# Tuning a nanobody against a DUF2695 protein

The target is a small DUF2695 domain-containing protein from Bradyrhizobium sp. CCBAU 051011. Its binding site spans helices and neighbouring loops, mixing greasy and aromatic side chains with several charged ones.

Target sequence: MRREPMKFEILTPKSARWKSFVVLLGNTLTDGLPEGTWRCGNDGSGGSRHRYAEAVMAELGGIDIDGTLAFFREHGGYCDCEILFNVDRPDLNGPLDSAGVTSAAA

The binder is a nanobody, a single antibody domain with three binding loops (CDR1, CDR2 and CDR3) on a framework.

Starting nanobody: QVQLAESGGGLVQPGGSLRLSCSASGGTILIYRMGWYRQAPGKQRELVASIRMFRGSGTNYADSVKGRFTISRDNVEKRVYLEMNNLKPEDTAVYYCNARGFGAEYWGQGTQVTVSS

Predicted complex (target, then binder):
Amino acid sequence: MRREPMKFEILTPKSARWKSFVVLLGNTLTDGLPEGTWRCGNDGSGGSRHRYAEAVMAELGGIDIDGTLAFFREHGGYCDCEILFNVDRPDLNGPLDSAGVTSAAA
Amino acid sequence: QVQLAESGGGLVQPGGSLRLSCSASGGTILIYRMGWYRQAPGKQRELVASIRMFRGSGTNYADSVKGRFTISRDNVEKRVYLEMNNLKPEDTAVYYCNARGFGAEYWGQGTQVTVSS
Repeated sequence: MRREPMKFEILTPKSARWKSFVVLLGNTLTDGLPEGTWRCGNDGSGGSRHRYAEAVMAELGGIDIDGTLAFFREHGGYCDCEILFNVDRPDLNGPLDSAGVTSAAA
Repeated sequence: QVQLAESGGGLVQPGGSLRLSCSASGGTILIYRMGWYRQAPGKQRELVASIRMFRGSGTNYADSVKGRFTISRDNVEKRVYLEMNNLKPEDTAVYYCNARGFGAEYWGQGTQVTVSS
């Protein structure tokens, strides 16, 4: 009998799905808006500052949303657009901290 | 459709300097980060430097170029520069401009930098 443990991923710039995430987020932040404008959860409405990123992660599935948001805040991603501006950087790596890439994430 | 154009590559002796330039034209997508990558023959493309285009400065450098290379930007013209000093033979590569925007990523065609005596 085979057992498949549930695995929820912390999504970081080194994750295989990172490019898909930032494309979807960028489209979500601009869809239906005038050229040169974008929306962000940091809009004074009282809701989550990451609500668009949360929706994208929920749609992707299999993501530890709270853990991923903690990672974003640690790297300057305090709202949806700051994930793109401050977290989507090629130098964000941590081979020991990115155990999910090559370690026993299975 | 954004297009990236690189210039400033060439042949230079070890210890020399070059300045690369990249301009973004066309399209209306907001570009929030630009940078330079390089690829030497038989090697993977690697980061050289990147810079934030919005909200003050934010620069990142590969360890192998820190202290020798400087990335800078011109906010008005959507242009970035890479000032390369104290060049070494191991800096020989094709250098590619990269831009990241909302929902898209763009690459230039590349400019050759050759450091040889």

Residues are numbered sequentially along each chain, not by an antibody scheme. In the starting model, the nanobody's loops cover a hydrophobic patch around target W38, L84 and F85 and reach the adjoining stretch from N86 to D91.

Every structure and binding effect here is computed, not measured. Each design mutates the current lead, the best nanobody so far, beginning with the starting sequence.

## 1. T28->N

Where does T28->N stand relative to the current lead? Far behind in predicted binding. In CDR1, T28 rests against target E35. Asparagine swaps its branched side chain for a more polar amide, and the model no longer finds a reliable pose. One peripheral contact does little to explain so large a drop.

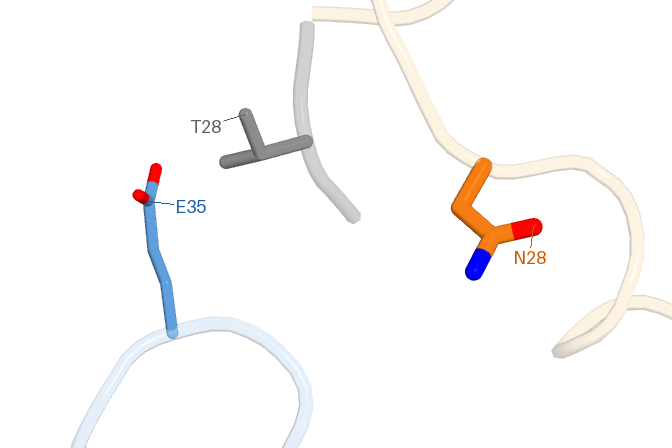
T28->N near target E35, with the variant laid onto the earlier pose, the old side chain in gray, the new one in orange and the target in blue. Only one of the repeated predictions is pictured each time, with dashes for its possible hydrogen bonds; only those that persist from model to model count as bonds in the text.

## 2. Y32->L and R100->M

Would skipping Y32->L with R100->M mean missing a better binder? No, predicted binding declines sharply. Y32 in CDR1 lies against target L84 and F85 and hydrogen bonds to D88, while R100 in CDR3 forms a salt bridge with that same aspartate. Neither greasy replacement can make those polar bonds, and no dependable pose emerges. Stranding D88 is a plausible cause, though the two mutations cannot be separated here.

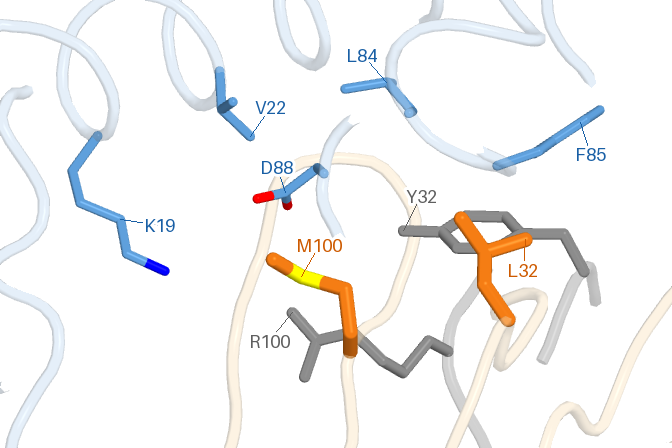
Y32->L and R100->M with target K19, V22, L84, F85 and D88.

## 3. F54->L

Does F54->L outperform the current lead? Yes, it is predicted to bind better. F54 in CDR2 touches target W38 and F85. The smaller leucine keeps only F85, and the nanobody's neighbouring R55 takes up the contact with W38. This edge of the patch apparently needs no aromatic ring, and removing it may let the loop settle more comfortably. This design becomes the current lead.

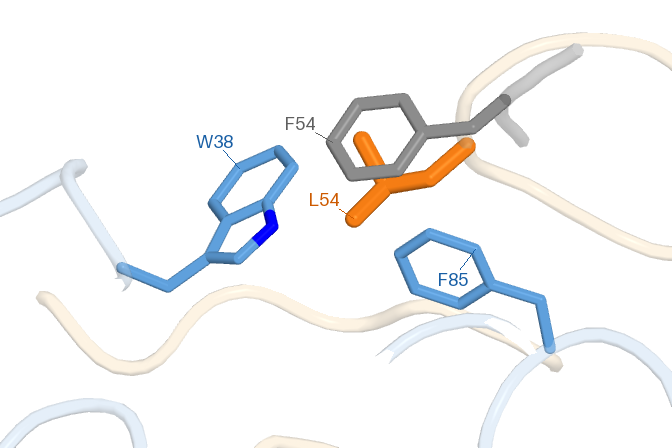
F54->L beside target W38 and F85.

## 4. R52->N

How does R52->N compare with the current lead? It falls far behind in the prediction. R52 in CDR2 lies against target F85 and hydrogen bonds to N86. With asparagine, the model cannot place the nanobody with confidence. An amide can also donate hydrogen bonds, but it probably lacks the reach of arginine.

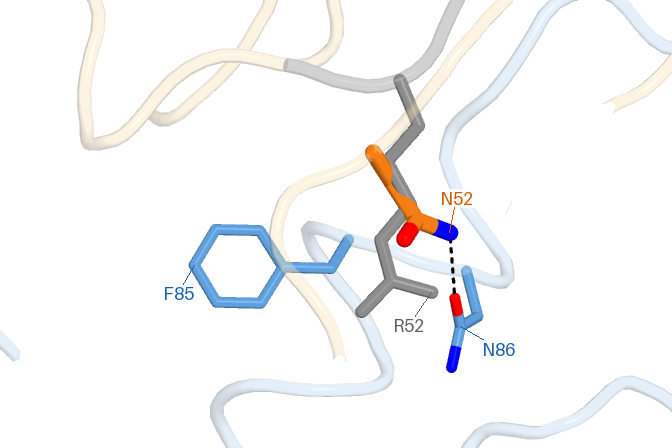
R52->N with target F85 and N86.

## 5. G56->S

Would dropping G56->S cost us a better binder? No, binding is expected to weaken. Neither residue at this CDR2 position makes lasting contact with the target. Even so, the nanobody's R55 leaves target W38, and its R100 loses both P90 and a hydrogen bond to the D88 backbone. The effect seems indirect: glycine may allow a loop shape that serine disfavors.

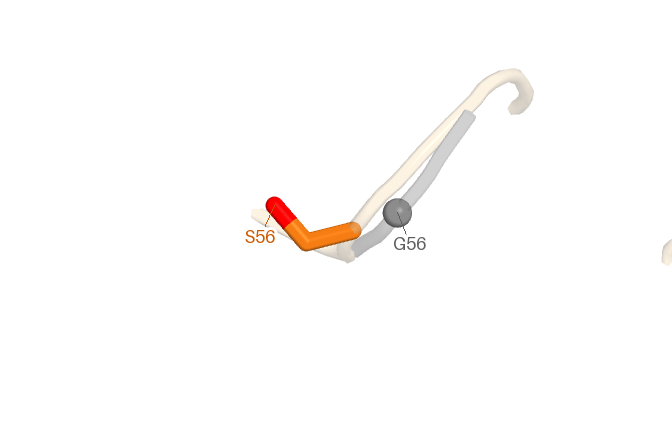
G56->S, with no target residue close enough to be drawn.

## 6. Y32->F

Does Y32->F beat the current lead? No, it underperforms by a wide predicted margin. Phenylalanine keeps the CDR1 ring against target L84 and F85, but without the hydroxyl, the hydrogen bond to D88 is gone. The nanobody's L47, S50 and R100 also lose contacts with target D91, P90 and N93, respectively. That one hydroxyl seems to help align much of the interface.

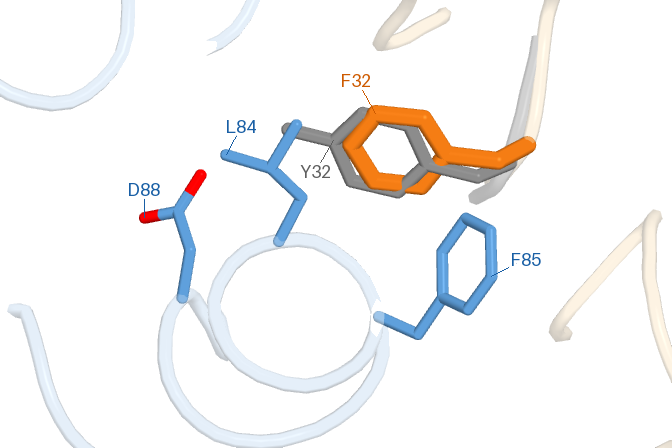
Y32->F with target L84, F85 and D88.

## 7. F102->W

Where does F102->W land against the current lead? Far behind, by prediction. F102 in CDR3 nestles among target G26, L29, T30, W38, L84 and F85. Tryptophan keeps most of these, trading G26 for C81, while the nanobody's R55 comes off F85. The contacts change little for such a loss, but the pocket may be too snug to take a double ring comfortably.

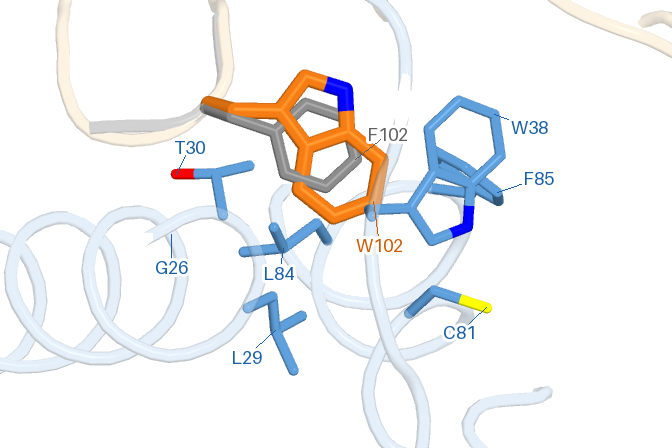
F102->W among target G26, L29, T30, W38, C81, L84 and F85.

## 8. R100->F

Would leaving out R100->F mean passing up a better binder? No, computed binding drops steeply. Despite sitting near the positive target K19, R100 ties CDR3 to D88 through a salt bridge and a backbone hydrogen bond, leans on P90 and hydrogen bonds to N93. Phenylalanine merely grazes D88, and the nanobody's R45, L47 and S50 lose contacts too. This acidic, polar spot appears to need charge and hydrogen-bond donors.

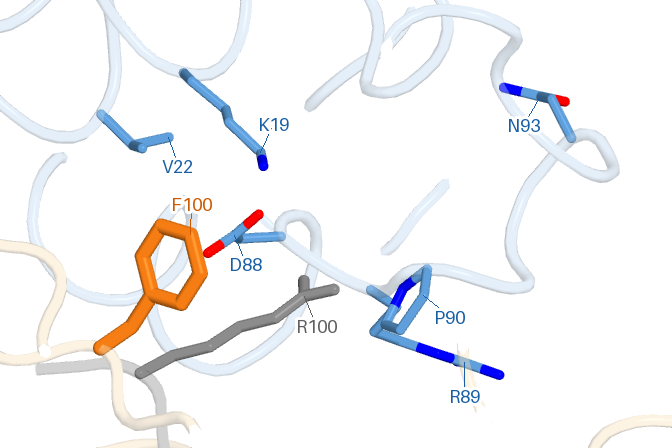
R100->F with target K19, D88, R89, P90 and N93.

## 9. S50->G and G103->A

Does S50->G with G103->A outperform the current lead? No, the pair is predicted to bind far more weakly. In CDR2, glycine gives up the contact S50 makes with target P90. In CDR3, alanine presses on target G26 and N27, which G103 only brushes. The nanobody shifts: its R33 gains a hydrogen bond to the target D88 backbone, but R100 loses its own bond there along with P90, and R52 leaves F85. Either mutation could be responsible.

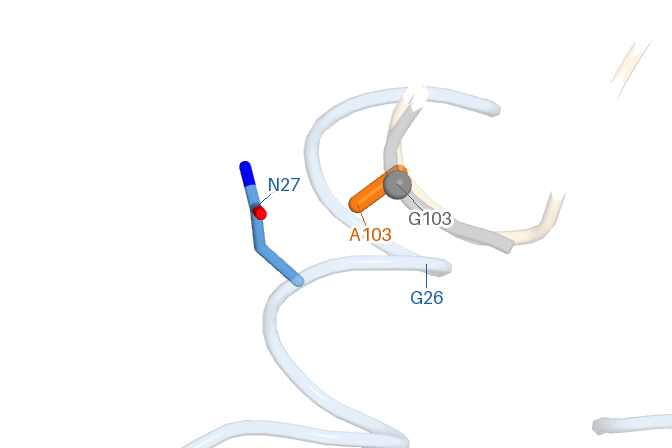
G103->A near target G26 and N27, with the old binder laid onto the new pose.

## 10. Y32->Q

Where does Y32->Q stand against the current lead? Its predicted binding is far behind. Glutamine still touches target L84 and F85 but, polar as it is, makes no hydrogen bond to D88. The nanobody's R100 loses its bond to the D88 backbone, and its R33 ends up near the like-charged target R89. New hydrogen bonds from nanobody G103 and W107 do not compensate. Together with Y32->F, this suggests the position needs a hydroxyl held out on a rigid ring.

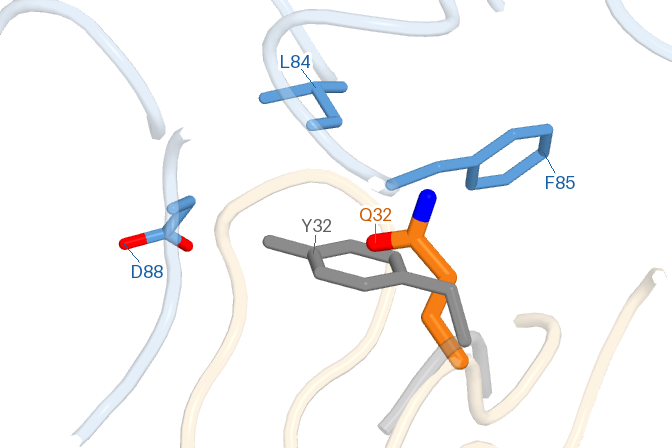
Y32->Q with target L84, F85 and D88.

## 11. I29->S and L54->K

Would setting aside I29->S with L54->K mean missing a better binder? Yes, the pair is predicted to bind better. In CDR1, I29 has no lasting target contact, whereas serine just reaches target G36. In CDR2, lysine keeps leucine's contact with target F85 and adds W38, plausibly by laying its long carbon chain along the rings. The nanobody's R55 gives up W38, and its T28 leaves target E35. Neither mutation can take sole credit, and both carry forward in the new lead.

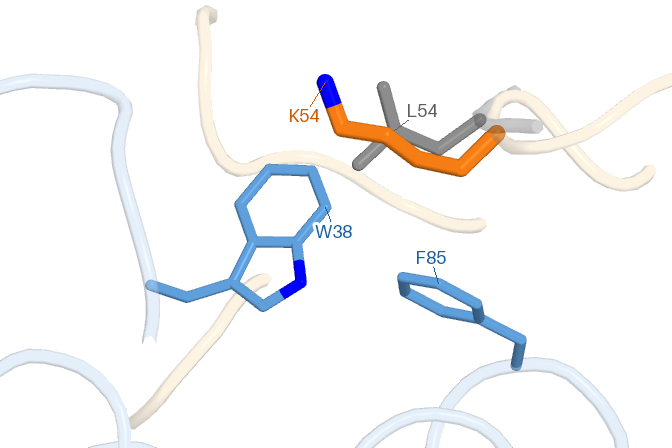
L54->K beside target W38 and F85.

## 12. G103->A

Does G103->A on its own outperform the current lead? No, it underperforms in the prediction. G103 in CDR3 skims target V22, V23, G26 and N27, and alanine packs against the last three. The nanobody's R100 moves clear of target K19, but its R55 loses F85. The loop probably runs so close to the target helix that even a methyl group is in the way.

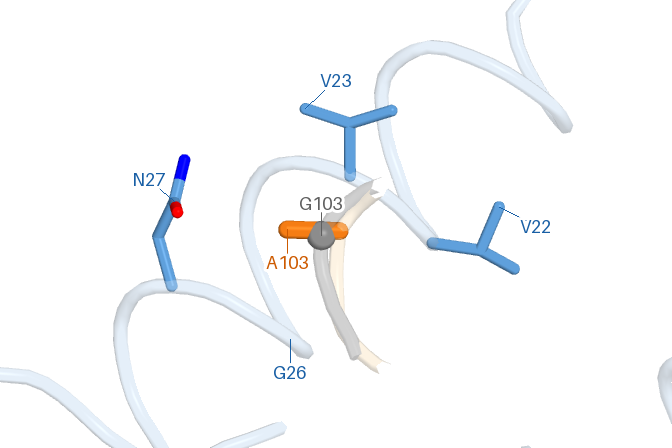
G103->A against target V22, V23, G26 and N27.

## 13. R33->I

How does R33->I rank against the current lead? Ahead in predicted binding. R33 in CDR1 hydrogen bonds to the target F85 backbone and touches P90. Isoleucine keeps only P90, a natural partner for a compact, greasy side chain, and removes a positive charge near target R89.

The pose shifts. Nanobody S29 now hydrogen bonds to the target G36 backbone, Y32 packs against D88, and framework Y37 moves from L96 to P95. Nanobody S50 leaves P90, and R52 loses one hydrogen bond to N86, though it binds the backbone there in the new pose. The gain may come from this overall reseating, and the design becomes the current lead.

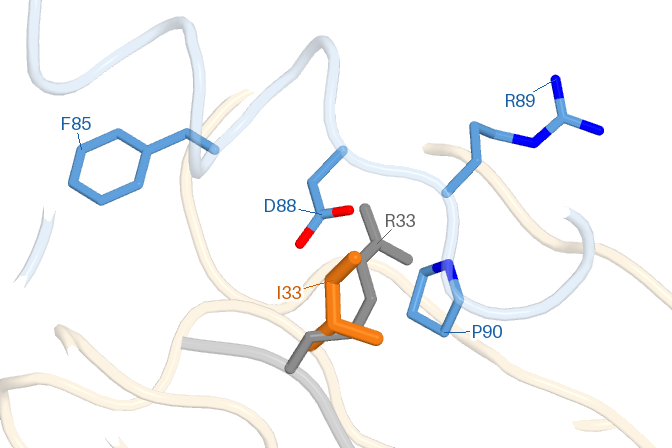
R33->I with target F85, D88, R89 and P90.

## 14. R52->H

Would cutting R52->H cost us a better binder? No, modelled binding declines. R52 in CDR2 now hydrogen bonds to the target backbone at F85, N86 and D88, despite the nearby positive charge of R89. Histidine keeps only the F85 bond. The nanobody shifts and trades several contacts, with its S29 losing the bond to target G36. As with asparagine, a shorter side chain seems unable to match arginine's reach and multiple donors.

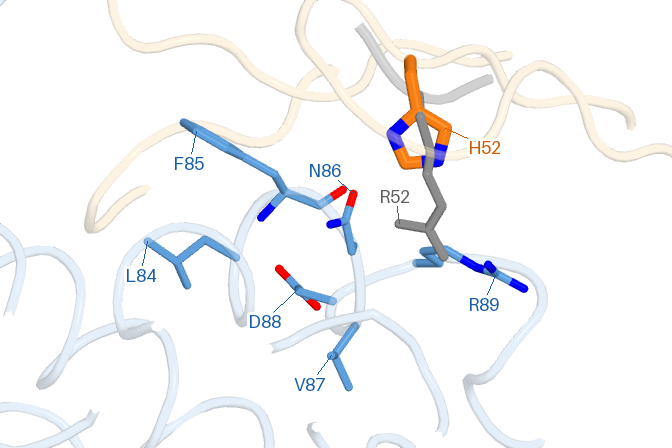
R52->H along target L84 to R89.

## 15. F102->V

Does F102->V do better than the current lead? No, it is expected to bind more weakly. Valine keeps the CDR3 contacts in the target's hydrophobic pocket except for G26. The pose moves, bringing nanobody Q1 into a backbone hydrogen bond with target E35 but separating nanobody L30 from target T30 and nanobody N60 from target R89. Valine probably underfills the space that tryptophan crowds.

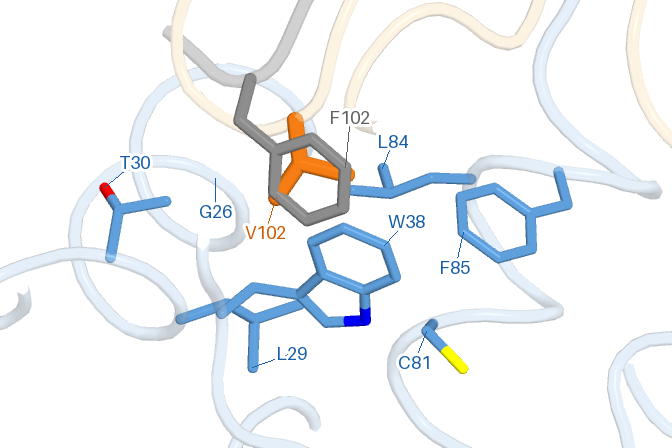
F102->V among target G26, L29, T30, W38, C81, L84 and F85.

## 16. R100->Y

Where does R100->Y stand relative to the current lead? Far behind in computed binding. Here R100 in CDR3 forms its salt bridge with target D88, hydrogen bonds to N93 and the G94 backbone, and lies against P90 and L96. Tyrosine hydrogen bonds to D88 and touches R89 but loses the rest. The pose shifts, and among other changes nanobody I33 trades target P90 for R89 and L92. A neutral hydroxyl appears to be a poor substitute for arginine's charged network.

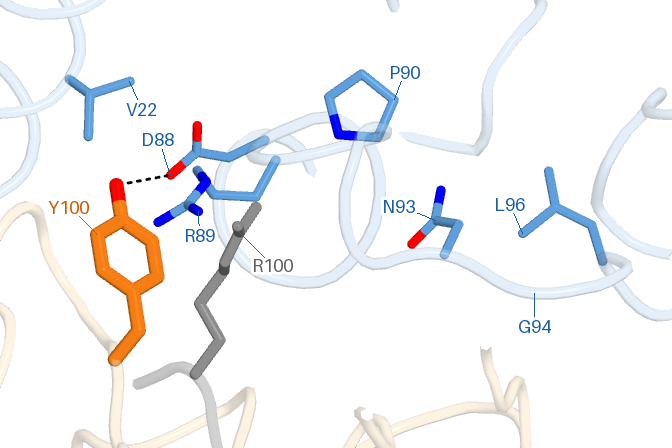
R100->Y with target D88, R89, P90, N93, G94 and L96.

## What this target wants

The best design overall is the thirteenth, carrying I29->S, R33->I and F54->K (by way of leucine). It has a confidently modelled interface and is predicted to bind far better than the starting nanobody.

Final nanobody: QVQLAESGGGLVQPGGSLRLSCSASGGTSLIYIMGWYRQAPGKQRELVASIRMKRGSGTNYADSVKGRFTISRDNVEKRVYLEMNNLKPEDTAVYYCNARGFGAEYWGQGTQVTVSS

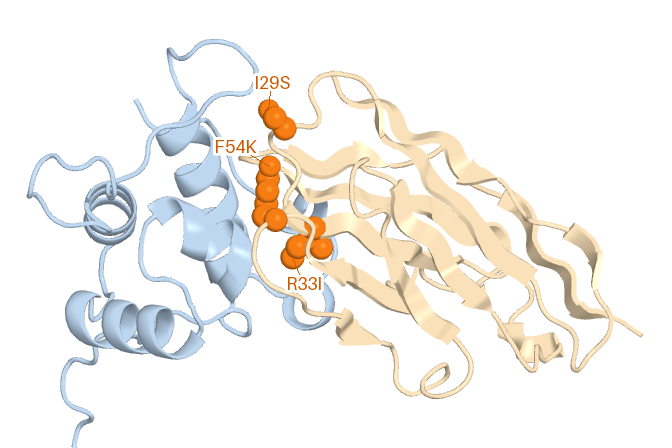
The final complex, with the target in pale blue, the nanobody in pale orange and the side chains that differ from the start as orange spheres.

The predictions favor four anchors on the nanobody. F102 fills the pocket lined by target L29, T30, W38, L84 and F85, where a single aromatic ring does better than a larger or smaller side chain. Y32 lays its ring on target L84 and F85 and offers its hydroxyl to D88. R100 pairs with that same aspartate and reaches on to N93 and G94. R52 supplies a long hydrogen-bond donor to the target backbone at F85, N86 and D88.

Around these anchors, the predicted gains come from a compact hydrophobe at nanobody position 33, against target P90, and a non-aromatic side chain at 54, against target F85. Lysine at 54 and serine at 29 are supported only as a pair.

The models argue against removing the polar partners of target D88, shortening nanobody R52, resizing F102, or adding side chains at G56 and G103. They also disfavor asparagine at nanobody position 28, for reasons the contacts leave unclear.